# Recognizing a strand and a helix on a HicB antitoxin

A binding site made of a β-strand, a loop and the side of a helix poses a mixed chemical problem. A partner must cover nonpolar surface while accommodating backbone polar groups and nearby charges. The HicB family antitoxin from Bacillota, part of a toxin-antitoxin system, presented such a site to a 94-residue minibinder.

Target sequence: MKTLDYYMGLNYKIEIVKDQTEGGYVLSVPELKGCLTCADNLEKGMELIKDAKKQWLMAALESKYQIMEPNALEDYSGQFKLRLPKSLHKDLAEKSKQEGISMNQYCLYLLSKNSSLPAENR

Starting binder: SKTELEKRVEAKARGLSAEELLELIKASSDREGELVLQYVGSLSGDPLVAEIGLRVGRMYARGELSDEEMLVMVRFVQRHAKRQEELYEAARRQ

The two are predicted to dock like this:
């Protein structure tokens, strides 16, 4: 299991959103779900989010929760090219037409149905 | 001053572990669950930590966190609150 110092040394993204309701800013670490703080100015916000990240990571390590590392999805466009045997291609085209959806949508349905949802494990 | 709802939530949540707090939140209405974490954050004496707790509670009520993720978040709020309490105690000794 990796240490707190390991994760503190990684370059996590910081997201900053102006709080339209309360004023000020909400700062968060999107790869660390729920890791957030609030501040009236960004200088203070940057200090607070660093401490919030540390406390989040300590809580996650205590829970033995699998911690997402930064840029886990950056290398993935959501697109790839798949080469198929001609008979399978014909079968998928026929079945998607029977379902009234695109072949892309039908393939997405099959892949989603038969794989674990990555978001729960990420 | 505290509402009757806030007083009830405080009474139920006092002294509970992170796991017990999660079970309390799961057995509570969305509004009561939010107030549990706000209360836990308020133990720091820092309104920022109470606000963090409230925002986390709202994420859970909206279905944005699994139970496993929520356990991490309960511990996060508890650690923040304890951290602020420790800083207050250190300042008082100086």
């Amino acid at each position: 299991m990796k240490t707190l110092d390991y994760y503190m040394g990684l370059n996590y993204k910081i997201e900053i959103v102006k709080d339209q309701t309360e004023g000020g800013y909400v700062l968060s670490v999107p790869e660390l779900k729920g890791c957030l703080t609030c501040a009236d100015n960004l200088e203070k916000g940057m200090e607070l989010i660093k401490d919030a990240k540390k406390q989040w990571l300590m809580a996650a390590l205590e829970s033995k929760y699998q911690i997402m590392e930064p840029n886990a999805l950056e290398d993935y466009s959501g697109q790839f090219k798949l080469r198929l045997p001609k008979s399978l291609h014909k079968d998928l085209a026929e079945k998607s037409k029977q379902e009234g959806i695109s072949m892309n949508q039908y393939c997405l349905y099959l892949l989603s149905k038969n794989s674990s949802l990555p978001a729960e494990n990420r | 001053s505290k509402t009757e709802l806030e007083k009830r939530v405080e009474a139920k949540a006092r002294g509970l572990s992170a796991e017990e707090l999660l079970e309390l939140i799961k057995a509570s209405s969305d509004r009561e669950g939010e107030l549990v974490l706000q209360y836990v954050g308020s133990l720091s004496g820092d309104p920022l930590v109470a606000e963090i707790g409230l925002r986390v509670g709202r994420m859970y009520a909206r279905g944005e966190l699994s139970d496993e993720e929520m356990l991490v978040m309960v511990r996060f709020v508890q650690r923040h609150a304890k951290r602020q309490e420790e800083l207050y105690e250190a300042a008082r000794r100086q």

All structures were predicted, and all outcomes came from scoring their interfaces rather than from measurement. Each candidate was made from the baseline, the best design up to that point, and compared with it.

In the starting model, binder helix 4 lay along the target strand L36–C38. Binder helix 5 followed the target helix that bears A52, Q55, W56, A59 and E62, and also reached the target loop residues K33, G34 and Y65.

## Helix 5 against the target helix and loops

The first candidate, M73Y, replaced a methionine that rested against target G34 and W56. Predicted affinity decreased sharply, and the binder could not be placed on the target with confidence. A rigid aromatic ring was probably too bulky for the space between loop and tryptophan.

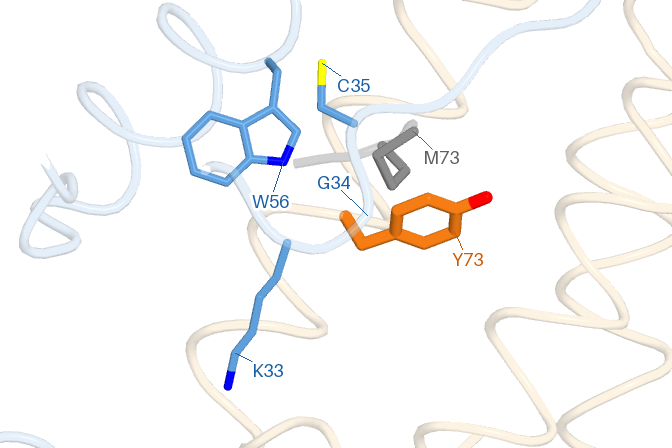
M73Y is shown near target K33, G34, C35 and W56, with the old side chain gray, the new one orange and target residues blue. These views use one predicted model apiece and draw its polar contacts as dashes; the text goes by what most predictions agree on, which may be fewer bonds.

F76L altered the phenylalanine that lay across target A52, Q55 and W56. This candidate ranked far worse and yielded no reliable bound arrangement. Leucine preserved hydrophobic character, so the broad, flat shape of the ring was likely what it failed to supply.

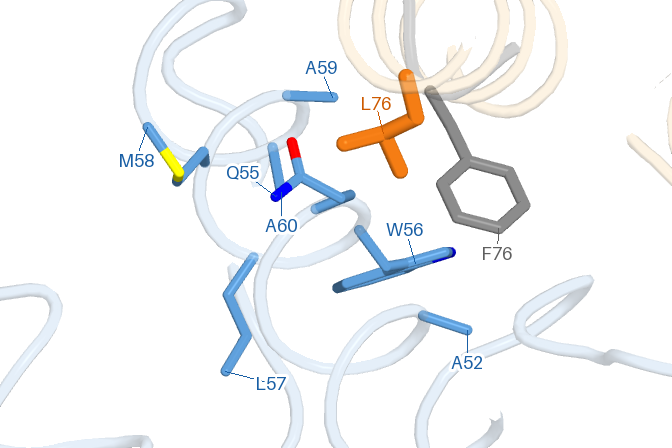
F76L is laid onto the earlier design's pose, beside target A52, Q55, W56 and A59.

In E69V, valine replaced a glutamate that packed against target K33 and Y65, forming a salt bridge to the former and a hydrogen bond to the latter. The modelled interface deteriorated severely, leaving the binding mode uncertain. Valine is short, β-branched and poorly suited to helices, so its shape may have been at fault quite apart from the missing charge.

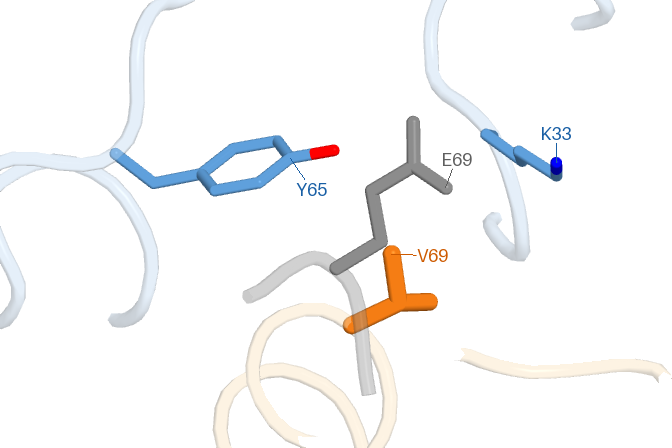
E69V appears with target K33 and Y65.

Binder R79 ran along target M58 and A59 and paired its charge with target E62. Its mutation to phenylalanine, R79F, was inferior by the score. The ring settled against target Q55 and M58, but this packing apparently did not compensate for the salt bridge.

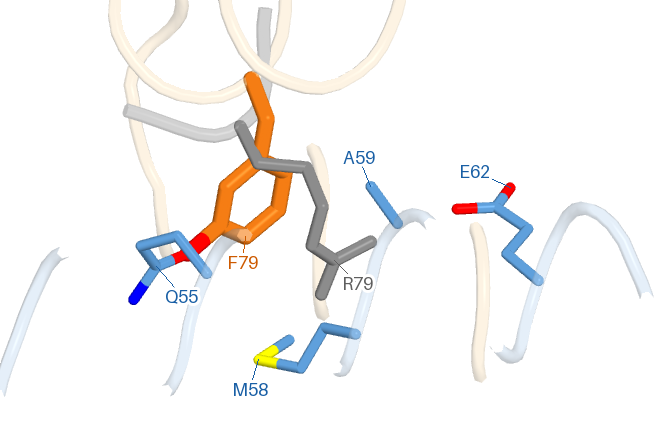
R79F is drawn beside target Q55, M58, A59 and E62.

F76Y added a hydroxyl to the ring facing target A52, Q55 and W56. Predicted affinity decreased. Tyrosine touched the same residues, so the contacts alone did not explain the loss. The hydroxyl may have been crowded, or removed from water without finding a partner.

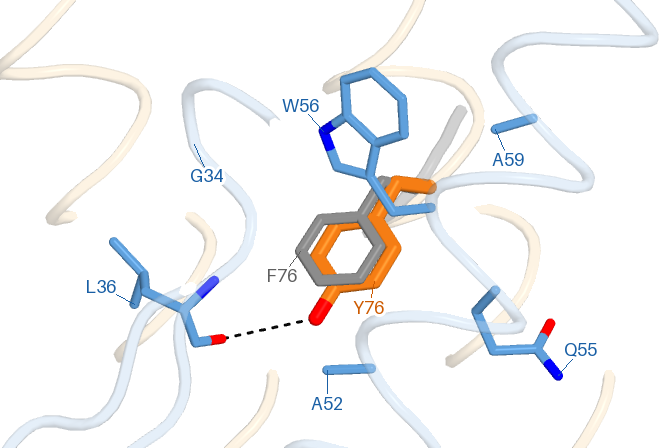
F76Y is shown among target G34, L36, A52, Q55, W56 and A59.

R79E reversed the charge of the arginine that contacted target M58, A59 and E62. The candidate was far inferior by the score, and no trustworthy complex emerged. Repulsion from target E62 would explain why an acid fared worse here than the neutral phenylalanine. The starting design remained the baseline.

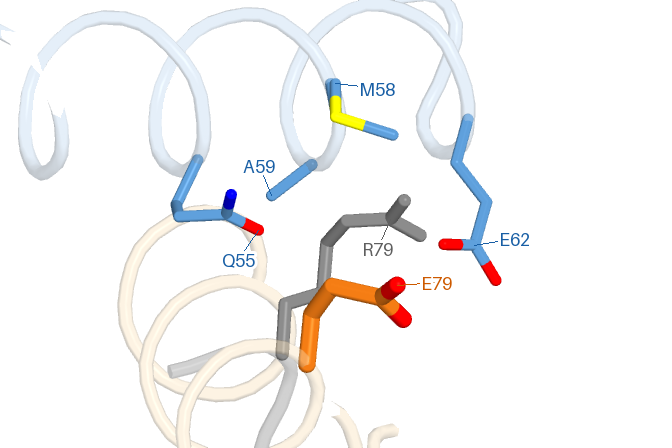
R79E is superposed on the earlier design's pose, with target Q55, M58, A59 and E62.

## The acidic patch beside the strand

E51R reversed a charge on binder helix 4, where the glutamate only grazed target C38. The modelled interface improved, and this candidate became the baseline. The arginine formed a salt bridge with target D19 and lay against target E22 and C38. Placing a cation near these acids plausibly outweighed the contacts lost between binder R55 and target C38, and between binder H80 and target Q55.

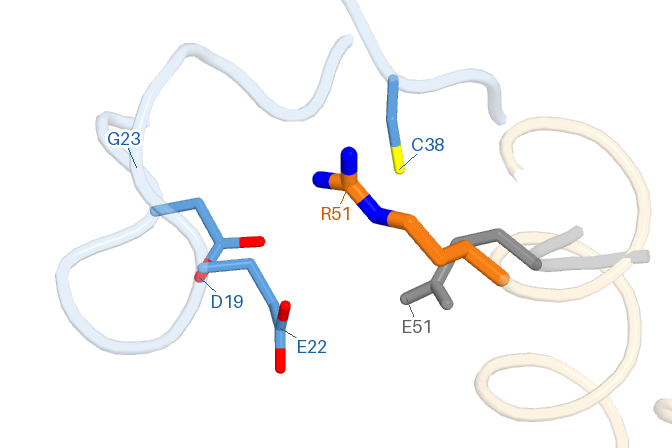
E51R is shown with target D19, E22, G23 and C38.

## Between the loop and the tryptophan

With E51R in place, M73W put an indole where methionine had met target G34 and W56. It ranked far worse. The new side chain merely brushed G34, and neighbouring contacts came apart: binder M59 left target G34, while target K33 lost its backbone hydrogen bond with binder E64 and its salt bridge with binder E69. As with tyrosine, excess bulk probably disturbed the fit against the loop.

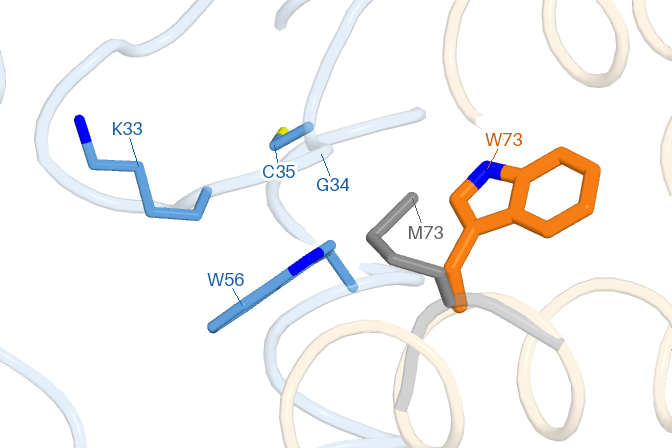
M73W appears beside target K33, G34, C35 and W56.

M73N exchanged the same methionine, still against target G34 and W56, for a short amide. Predicted affinity increased greatly, and the baseline became E51R+M73N. Asparagine kept the G34 contact and formed hydrogen bonds to the target's K33 backbone and to W56. This suggested a tight site whose polar groups methionine had covered without satisfying. Elsewhere, binder L48 gained contact with target L48, whereas binder E64 lost its hydrogen bond to target K33 and binder R75 parted from target E62.

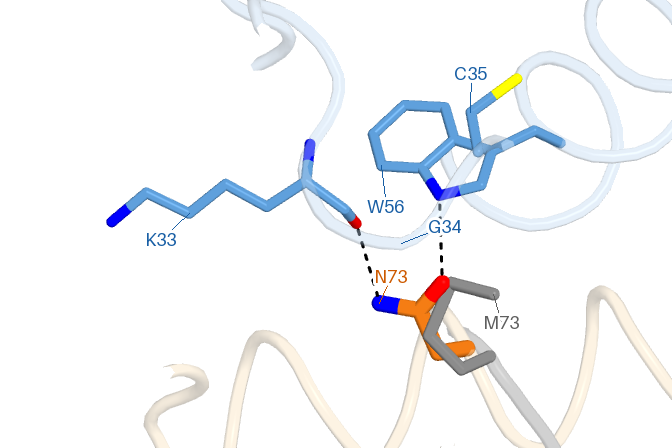
M73N appears beside target K33, G34, C35 and W56.

## Helix 4 along the strand

V56L lengthened a side chain that touched target L36. The ranking was essentially unchanged, and the mutation was not kept. Leucine contacted target G34 instead, binder M59 lost its own contact there, and binder R75 rejoined target E62. These exchanges may simply have cancelled.

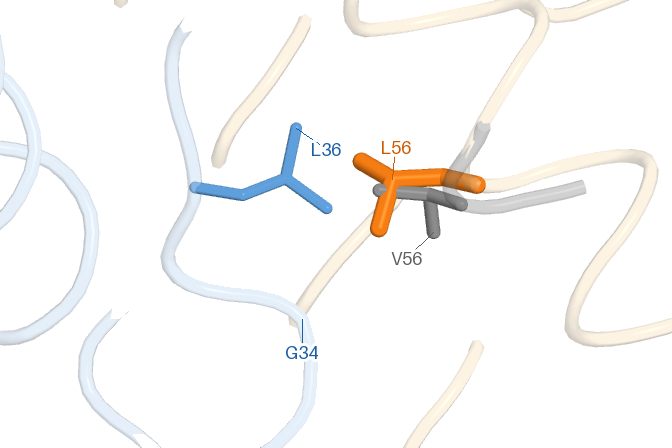
V56L is drawn with target G34 and L36.

I52A shortened the isoleucine that sat on target L36 and T37. The candidate was superior by the score, making E51R+I52A+M73N the baseline. Alanine retained only the T37 contact, but its surroundings shifted. Binder L48 moved from target L48 to A39, binder F76 reached target C35, and binder R75 recovered its salt bridge with target E62. Meanwhile, binder R51 gave up salt bridges to target D19 and E22. The smaller residue may have let the helices seat more comfortably, even at the expense of those ion pairs.

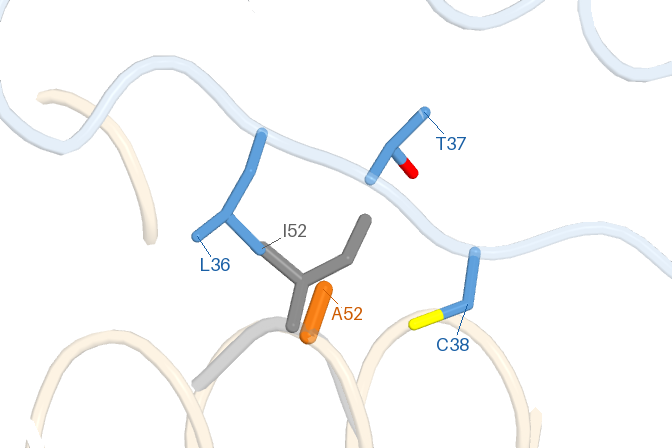
I52A is shown with target L36, T37 and C38, the old binder laid onto the new pose.

## The connecting loop of the binder

G63D introduced an acid at a loop glycine that had no persistent contact with the target. Predicted affinity held level, and the baseline stood. Aspartate found no lasting partner either, as would be expected outside the interface.

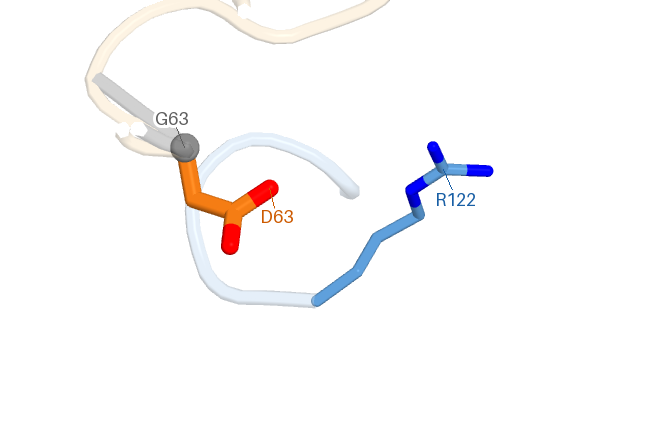
G63D is drawn with target R122.

S66N changed a loop serine that lightly touched target S116. This candidate ranked about the same and was set aside. Asparagine made an equally marginal contact, suggesting that little depended on this side chain.

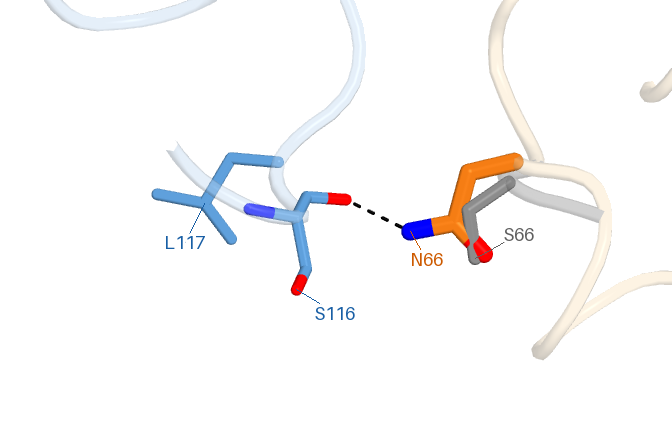
S66N appears near target S116 and L117.

## Across the strand and helix faces

L48Y placed an aromatic ring where the binder's leucine met target C38 and A39. The modelled interface neither improved nor deteriorated appreciably, so leucine stayed. Tyrosine kept those neighbours and extended to target D40. Binder D46 formed a salt bridge with target K44, and binder R51 engaged target E22 and the G23 backbone, while binder R83 lost its salt bridge with target D51. The added contacts brought no net benefit, perhaps because water competes well for polar groups at an interface's edge.

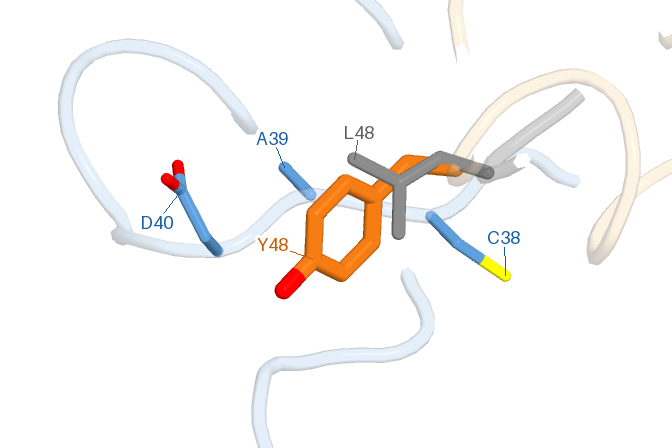
L48Y is shown alongside target C38, A39 and D40.

A52V enlarged the binder alanine that rested on target T37. The two designs were comparable by the score, and alanine was retained. Valine spanned target L36, T37 and C38, while binder H80 lost contact with T37. The position seemed to have room for valine, with a cost appearing at the size of isoleucine.

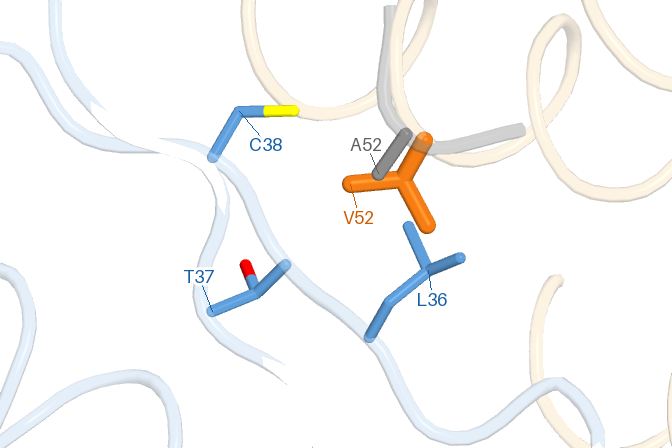
A52V is drawn against target L36, T37 and C38.

F76I substituted a branched aliphatic chain for the ring that now contacted target C35, A52, Q55 and W56. Predicted affinity decreased steeply. Isoleucine reached only Q55 and W56, and the losses spread: binder A52 left target T37, binder V72 left target Y65, and binder E69 lost its salt bridge to target K33. Together with F76L, this implied that the phenyl ring helped to seat both helices.

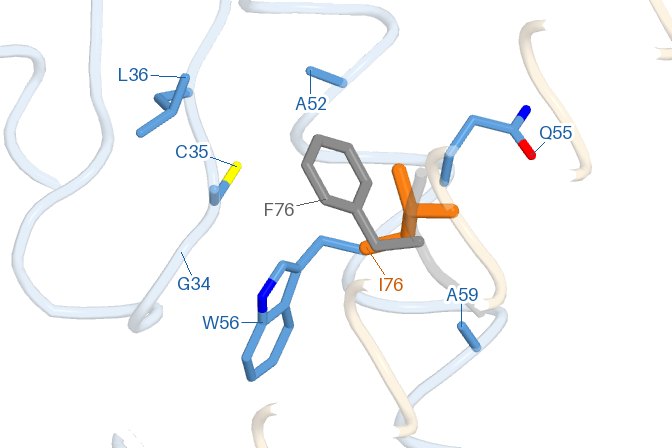
F76I is shown among target G34, C35, L36, A52, Q55, W56 and A59.

E69L removed the carboxylate that formed a salt bridge with target K33 and a hydrogen bond with target Y65. The candidate ranked level with the baseline and was not adopted. Leucine packed against target K33, W56 and Y65, apparently making up for the polar bonds with nonpolar contact. The contrast with E69V pointed to reach and helical preference more than charge, although the two mutations were made on different baselines.

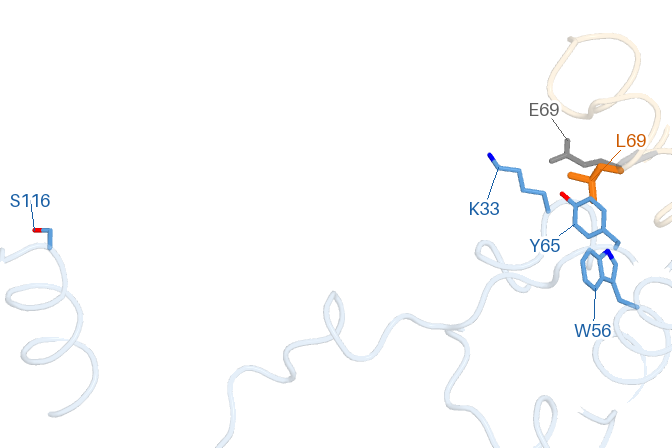
E69L appears with target K33, W56, Y65 and S116.

## The interface as a whole

The best design was E51R+I52A+M73N, which ranked far better than the start and had a confidently predicted interface.

Final binder: SKTELEKRVEAKARGLSAEELLELIKASSDREGELVLQYVGSLSGDPLVARAGLRVGRMYARGELSDEEMLVNVRFVQRHAKRQEELYEAARRQ

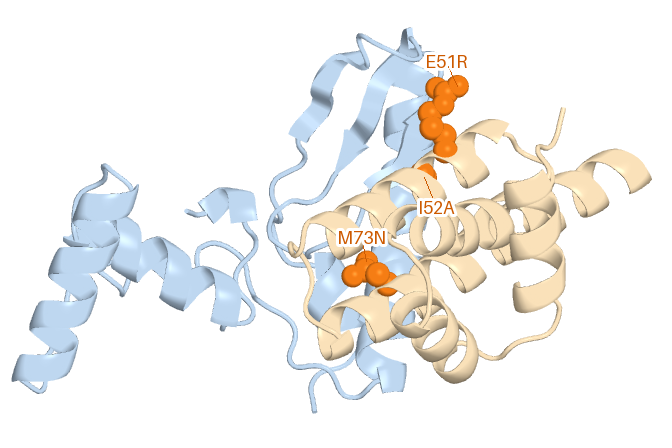
The final complex is shown with the target pale blue, the binder pale orange and the side chains of E51R+I52A+M73N as orange spheres.

The predictions favored an interface centered on binder positions 73 and 76, both next to target W56. Position 73 did best with a small amide that could hydrogen bond to W56 and the target's K33 backbone, and did very poorly with large aromatics. Position 76 called for phenylalanine, with tyrosine costly and leucine or isoleucine much more so.

Around this center, the models preferred arginine at binder positions 51 and 79, facing the target's acidic D19/E22 patch and E62 respectively, and disfavored glutamate at both. Binder position 52 suited alanine or valine against the strand better than isoleucine. Position 69 accepted glutamate or leucine against target K33 and Y65, but not the shorter valine. The mutations tried at binder positions 48, 56, 63 and 66 made little difference, and added contacts alone were no guide to higher predicted affinity.